# Side-chain replacements in an antibody Fv designed against an L7Ae family protein

The target was a ribosomal protein L7Ae family protein from Paenibacillaceae.

Target sequence: MVTGDEIVLKAIRSSEAKLVILAGDASDNTLKKFRDKCGSYKIPLVIGFDRESLGTSVGKPERVVLAVTDQGFAEMISKKMETMSEVEYIE

Starting Fv, numbered sequentially along each chain: VH: QVQLQQSGAELMKPGASVKISCKATGYSFTDFLSEWVKQRPGHGLEWIGEIMAVFNFRNYNEKFKGKATFTADTSSNTAYMQLSSLTSEDSAVYYCARLDPKDGKYLDYWGQGTSVTVSS VL: DIKMTQSPSSMYASLGERVTITCKASQDISDSLSWFQQKPGKSPKTLIYRASNLADGVPSRFSGSGSGQDYSLTISSLEYEDMGIYYCLQSHSVISTFGSGTKLEIK

Co-folded model of the target and the binder:
Amino acid sequence: MVTGDEIVLKAIRSSEAKLVILAGDASDNTLKKFRDKCGSYKIPLVIGFDRESLGTSVGKPERVVLAVTDQGFAEMISKKMETMSEVEYIE
Amino acid sequence: QVQLQQSGAELMKPGASVKISCKATGYSFTDFLSEWVKQRPGHGLEWIGEIMAVFNFRNYNEKFKGKATFTADTSSNTAYMQLSSLTSEDSAVYYCARLDPKDGKYLDYWGQGTSVTVSS
Amino acid sequence: DIKMTQSPSSMYASLGERVTITCKASQDISDSLSWFQQKPGKSPKTLIYRASNLADGVPSRFSGSGSGQDYSLTISSLEYEDMGIYYCLQSHSVISTFGSGTKLEIK
């Protein structure tokens, strides 16, 4: 798992990112940036949860964006989330 | 070495709640899923649900929605299951187990089980 | 929910016999099937993952096979220590389901 806008963007461009998770309460500019980048590089994207939840998952007060770099973990997360109404899943 | 250590046996009254702990050693449970399984005497294994601690994502078998609640404490590497409104149907051994998403190894390590007995 | 039909519910077999236990899923589960062994008074132990992969430390007399909806666990030559209850688990859907179990006794 990597976090932070620049680190995640670098992971997307290098194809190290296997899944990107973006907080549902992110700014419109941040949402657009990561939708566009994930689309261009064909990286699956989940939009949901909130900054506090994502921050807690990585031991920080809050975080806007995460990248999962392990393929197996990314596939498992995608499988479990693809039918969830609480998140938007974009292939 | 991977180990899942569960809390001890519980003798409970009907209507009470109980919280079972599952402490993981030998791995960080934020990289794995924690699974919960019920076994009543004379019955087989029954999947209760799971928690993906990294997202605080919880998935419940429909039969256990409203009965079971999963939480996790990443600082102590411990998962919890709370059972509410206990009845005699909840008397069982409860297991926690690990799911390794990287290798697709479902329930590769199991806790020793926690016996819950509900009596009036 | 995906229903798992496990057969037989119980059986007796002699030492050295070839034993086969089956699970049938109500839909295609794409090899997302595990086999477990539970001895009396013990936690379950994983034997097979992803239909045919032997878990670490499991004797080579155990094997898994099948695809689609139909899966089997085979013990090529039964040993006394193999007595216990065997379960399959599908993990294809978000809601995992166990088979009802097979009690294996040695006569």

Nothing was tested in the laboratory, so all structures and changes in binding are computed predictions.

## Heavy-chain K102Y and light-chain S91D

Heavy-chain K102, in CDR-H3, lay against target D70, while light-chain S91, in CDR-L3, formed a backbone hydrogen bond with target K79. With tyrosine and aspartate in their places, predicted binding was weaker. The variant could not be placed reliably on the target, so no contacts explained the loss, and the starting design remained the current lead.

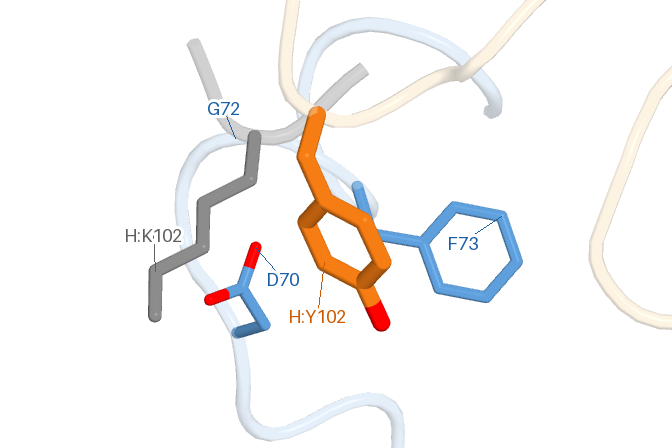
Heavy-chain K102Y near target D70, G72 and F73, with the old side chain gray, the new one orange and target residues blue. Throughout, dashed lines are the polar contacts of just the one model drawn; the text goes by what most predictions agree on, which may be fewer bonds.

## Heavy-chain V54L and light-chain S32D

Heavy-chain V54, in CDR-H2, touched target M1 and S57, with a backbone hydrogen bond to S57. Light-chain S32, in CDR-L1, had no consistent partner. Replacing both left predicted binding about level, and neither replacement was kept. The longer leucine reached target F73 but lost the hydrogen bond, and the aspartate formed a salt bridge with target K79. These gains and losses may have cancelled.

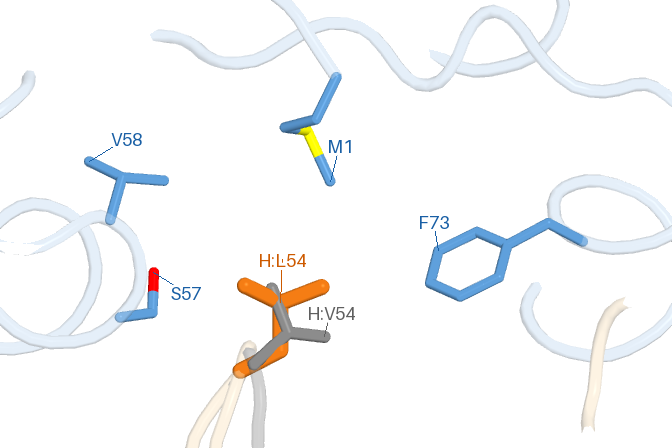
Heavy-chain V54L beside target M1, S57, V58 and F73.

## Heavy-chain E50D and V54N

Heavy-chain E50, in CDR-H2, both rested against target K80 and formed a salt bridge with it. It was shortened to aspartate, while V54, next to target M1 and S57, became polar asparagine. Predicted binding hardly moved, and the current lead stood. D50 preserved the salt bridge, suggesting that charge mattered more than length here. N54 retained only its packing with S57, while small gains elsewhere perhaps compensated.

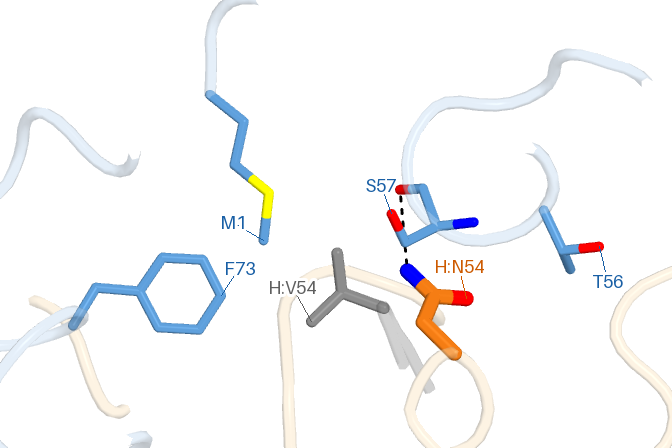
Heavy-chain V54N with target M1, T56, S57 and F73.

## Heavy-chain K102Q and Y106F

These CDR-H3 replacements removed the charge from K102, beside target D70, and the hydroxyl from Y106, which lay on target M76. The variant was predicted to bind much more weakly and was dropped. No dependable complex emerged, leaving the cause unresolved.

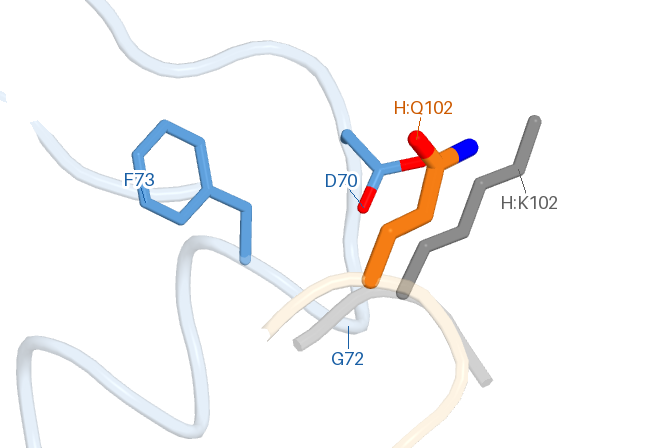
Heavy-chain K102Q near target D70, G72 and F73.

## Heavy-chain P101Y and Y106I

In CDR-H3, P101 sat against the target's helical residues F73 and M76, and Y106 also touched M76. Exchanging them for tyrosine and isoleucine weakened predicted binding, so the current lead was retained. Y101 met target G72 and M76 but not F73, and I106 found no steady partner. Packing around target K80 and the light-chain S91 hydrogen bond also disappeared. Losing the rigid proline, the aromatic ring at 106, or both may have shifted the loop's fit.

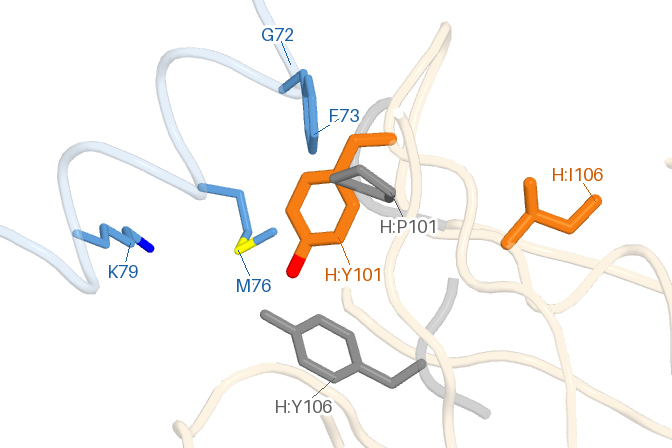
Heavy-chain P101Y and Y106I beside target G72, F73, M76 and K79.

## Heavy-chain K102R and Y106D

Heavy-chain K102, against target D70, became arginine, and Y106, against target M76, became aspartate. Weaker predicted binding ruled out this pair. Arginine kept D70 and added target F73, but aspartate lost its hold on the target. A short, charged side chain was probably a poor partner for the nonpolar methionine.

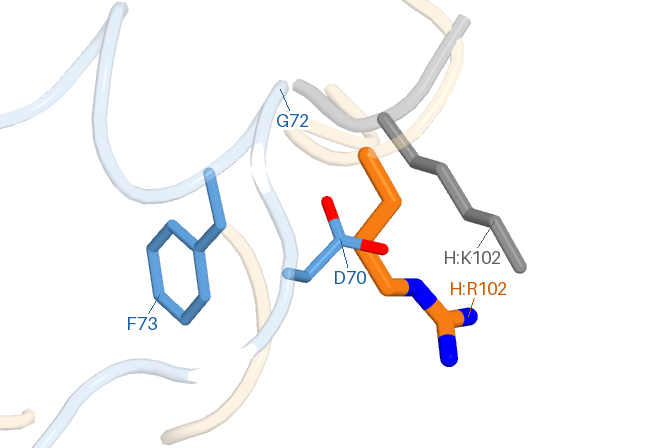
Heavy-chain K102R with target D70, G72 and F73.

## Heavy-chain L33F and V54L

Heavy-chain L33, in CDR-H1, touched target K80, and V54 touched target M1 and S57. Both were enlarged, to phenylalanine and leucine respectively. Predicted binding was stronger, and this variant became the current lead.

F33 spanned target I77 and K80, while heavy-chain L54 again traded its hydrogen bond for contact with target F73. Heavy-chain F55 exchanged target I77 for L66, F57 gained target M81, and K102 gained target F73. Fuller coverage of this hydrophobic surface was a plausible cause. The earlier neutral pair containing V54L pointed toward F33, but neither replacement was tested alone.

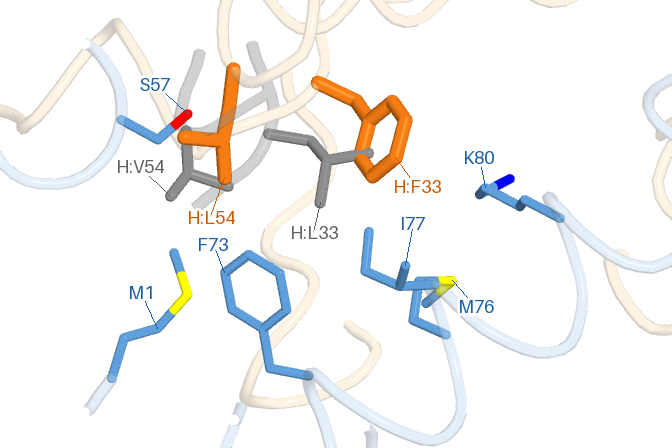
Heavy-chain V54L and L33F among target M1, S57, F73, M76, I77 and K80.

## Heavy-chain L99F and Y106D

In the current lead, L99 of CDR-H3 only grazed target M76 and K80, whereas Y106 lay on M76 and hydrogen-bonded to target K79. Introducing phenylalanine and aspartate gave weaker predicted binding, and neither was carried forward. F99 settled against M76, but D106 lost both of the tyrosine's interactions, and heavy-chain E50 no longer packed against K80. Both variants containing Y106D had fared poorly, making it the likelier liability.

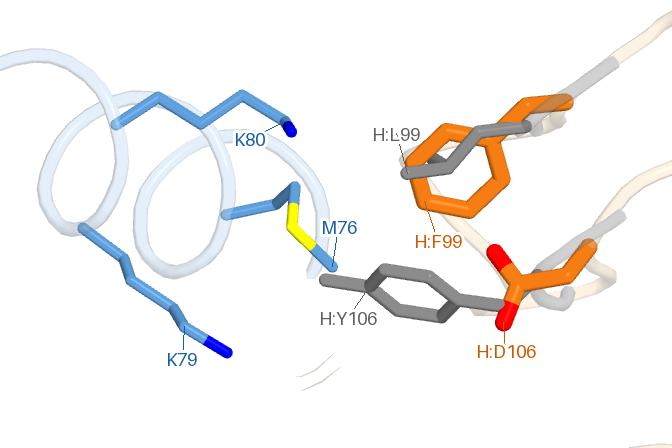
Heavy-chain L99F and Y106D near target M76, K79 and K80.

## Heavy-chain F55N and F57G

In CDR-H2, F55 nestled among target M1, I21, F49, L54, L66 and M81, and F57 covered target K80, M81 and M84. They became asparagine and glycine. Predicted binding fell sharply, and the variant was discarded. The Fv adopted a different pose, with N55 against target M84 and E86 and G57 scarcely reaching M84. The two rings had probably anchored the loop by burying nonpolar surface, which neither substitute could supply.

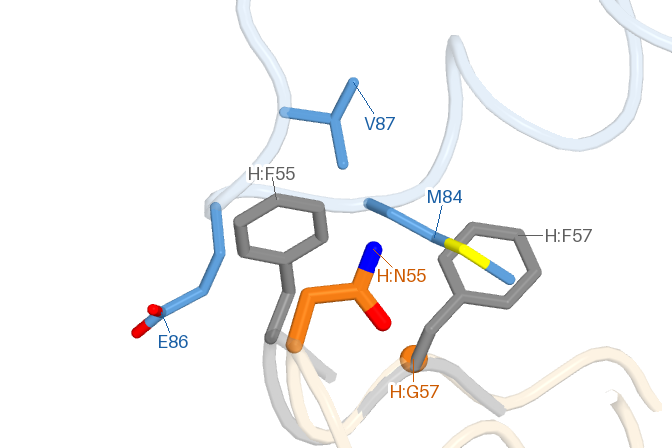
Heavy-chain F55N and F57G with target M84, E86 and V87, the old binder superimposed on the new pose.

## Heavy-chain F33D and light-chain S91P

Heavy-chain F33, against target I77 and K80, became aspartate, and light-chain S91, whose backbone bonded to target K79, became proline. Far weaker predicted binding left the current lead in place. No trustworthy pose was obtained. A charge beside I77 could have been costly, as could proline's restriction of the CDR-L3 backbone, but the two effects could not be separated.

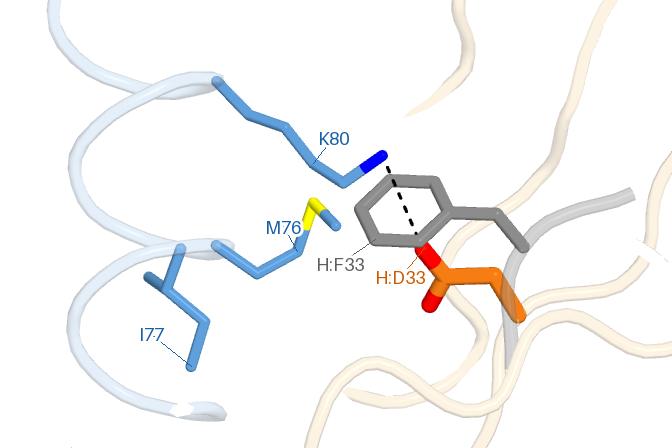
Heavy-chain F33D near target M76, I77 and K80.

## Heavy-chain K102V and light-chain V94W

Heavy-chain K102 now touched target D70 and F73, while light-chain V94, in CDR-L3, merely brushed target K79, K80 and T83. With valine at the first site and tryptophan at the second, predicted binding was much weaker, and the pair was rejected. The placement of the Fv was too uncertain to interpret, although lost reach at 102 or crowding at 94 was conceivable.

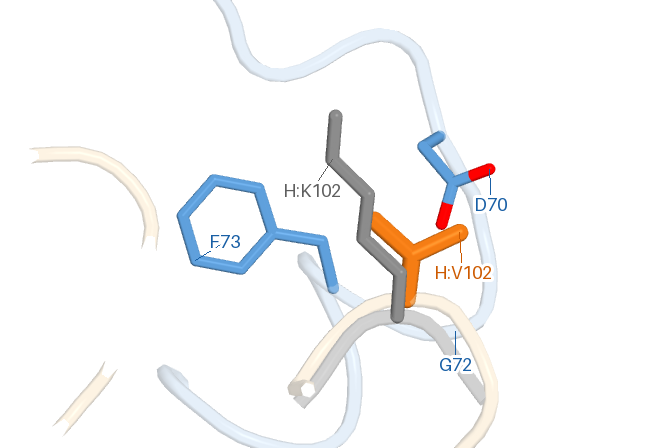
Heavy-chain K102V beside target D70, G72 and F73.

## Heavy-chain K102R and Y106F

Arginine replaced heavy-chain K102 beside target D70 and F73, and phenylalanine replaced Y106 beside target M76 and K79. Predicted binding was essentially unchanged, so the current lead stayed. R102 kept the lysine's partners, whereas F106 made no lasting contact. The contacts did not explain why that loss was tolerated here when Y106I and Y106D had accompanied declines.

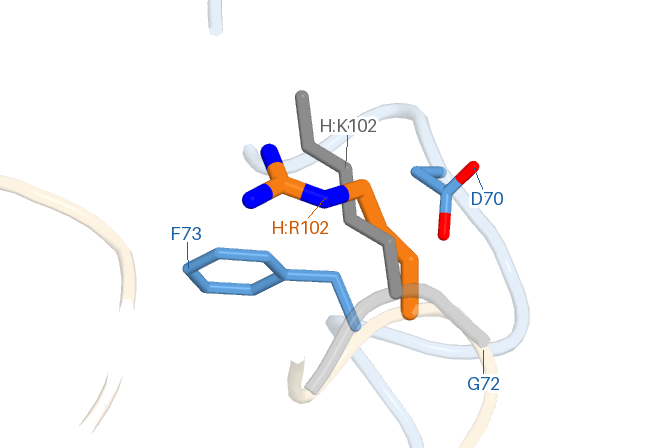
Heavy-chain K102R next to target D70, G72 and F73.

## Heavy-chain R58K and K102Y

Heavy-chain R58, in CDR-H2, had no regular contact with the target, while K102 lay against target D70 and F73. The variant carrying lysine and tyrosine showed stronger predicted binding and became the current lead, retaining L33F and V54L.

K58 also lacked a steady partner, Y102 kept D70 and F73, and heavy-chain E50 lost its packing against target K80 but kept the salt bridge. A broad ring might suit F73 better than a flexible lysine, though the contacts alone did not explain the gain. K102Y had earlier fared poorly alongside light-chain S91D, so that replacement or the different background may have mattered, and R58K could not be discounted.

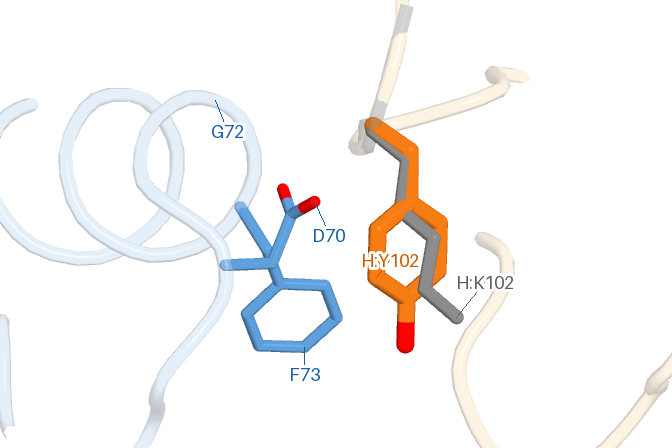
Heavy-chain K102Y with target D70, G72 and F73.

## Heavy-chain F55M and L99H

Heavy-chain F55 now lay among target I21, F49, L54, S57, L66 and M81, with a backbone hydrogen bond to S57, and L99 rested on target M76. Substituting methionine and histidine made predicted binding far weaker, and both were set aside. M55 touched only target I21, I77 and M81. H99 kept M76, but heavy-chain Y106 lost M76 and K79, and light-chain H92 took over the K79 hydrogen bond from S91. Methionine may have filled the pocket less well than a ring, or histidine may have disturbed CDR-H3.

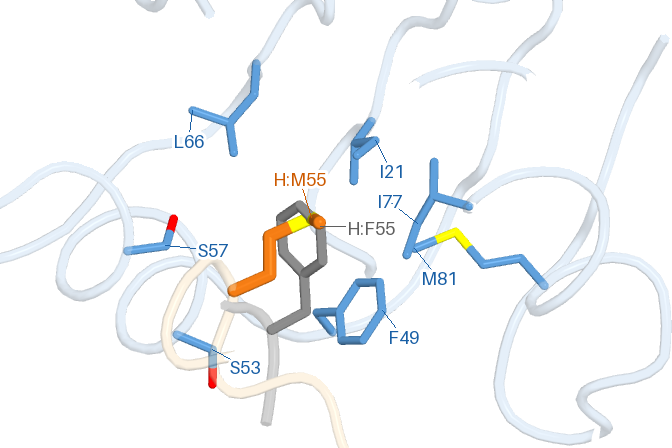
Heavy-chain F55M among target I21, F49, S53, S57, L66, I77 and M81.

## Heavy-chain F33M and F57R

Heavy-chain F33 covered target I77 and K80, and F57 covered target K80, M81 and M84. Changing them to methionine and arginine produced a large drop in predicted binding, and the current lead was kept. No reliable pose was available to explain it. Both rings around K80 were gone, and arginine might have brought an unfavorable positive charge near that lysine.

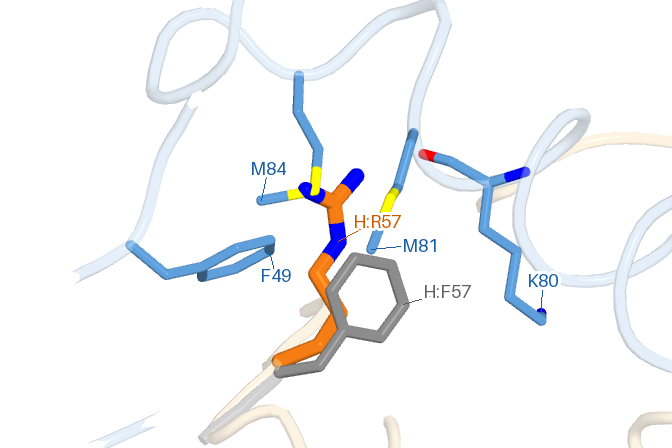
Heavy-chain F57R near target F49, K80, M81 and M84, with the variant superimposed on the earlier design's pose.

## The resulting design and the target's preferences

The best design carried heavy-chain L33F, V54L, R58K and K102Y, with the light chain unchanged. Its predicted binding was far stronger than that of the starting Fv, although confidence in the modelled interface was only moderate.

Final sequence: VH: QVQLQQSGAELMKPGASVKISCKATGYSFTDFFSEWVKQRPGHGLEWIGEIMALFNFKNYNEKFKGKATFTADTSSNTAYMQLSSLTSEDSAVYYCARLDPYDGKYLDYWGQGTSVTVSS VL: DIKMTQSPSSMYASLGERVTITCKASQDISDSLSWFQQKPGKSPKTLIYRASNLADGVPSRFSGSGSGQDYSLTISSLEYEDMGIYYCLQSHSVISTFGSGTKLEIK

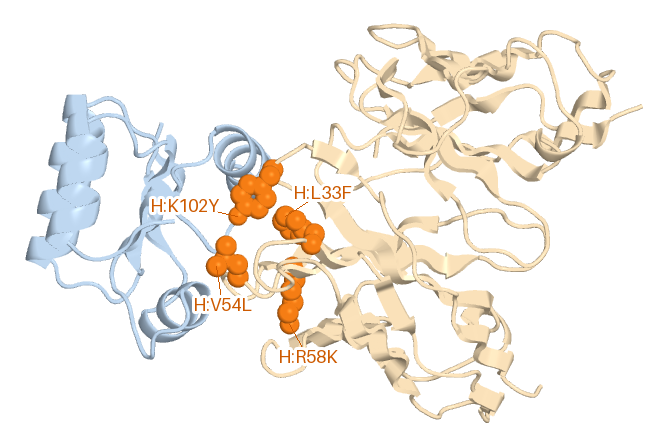
The final complex, with the target pale blue, the binder pale orange and side chains differing from the start as orange spheres.

The predictions favored broad nonpolar coverage, with phenylalanine at heavy-chain 55 for the pocket around target I21, F49, L54, L66 and M81, at 57 for K80, M81 and M84, and at 33 for I77 and K80. Around target F73 and M76, they favored heavy-chain L54, L99 and P101, a far-reaching side chain such as tyrosine at 102, and an aromatic residue at 106.

At the target's lysines, the favored designs kept an acidic heavy-chain residue 50 for K80, and hydrogen bonds to K79 from heavy-chain Y106 and the light-chain S91 backbone. Because replacements always came in pairs, individual effects remained inferences. With that caution, the predictions argued against replacing light-chain S91, putting aspartate or isoleucine at heavy-chain 106, or giving up the rings at heavy-chain 33, 55 and 57.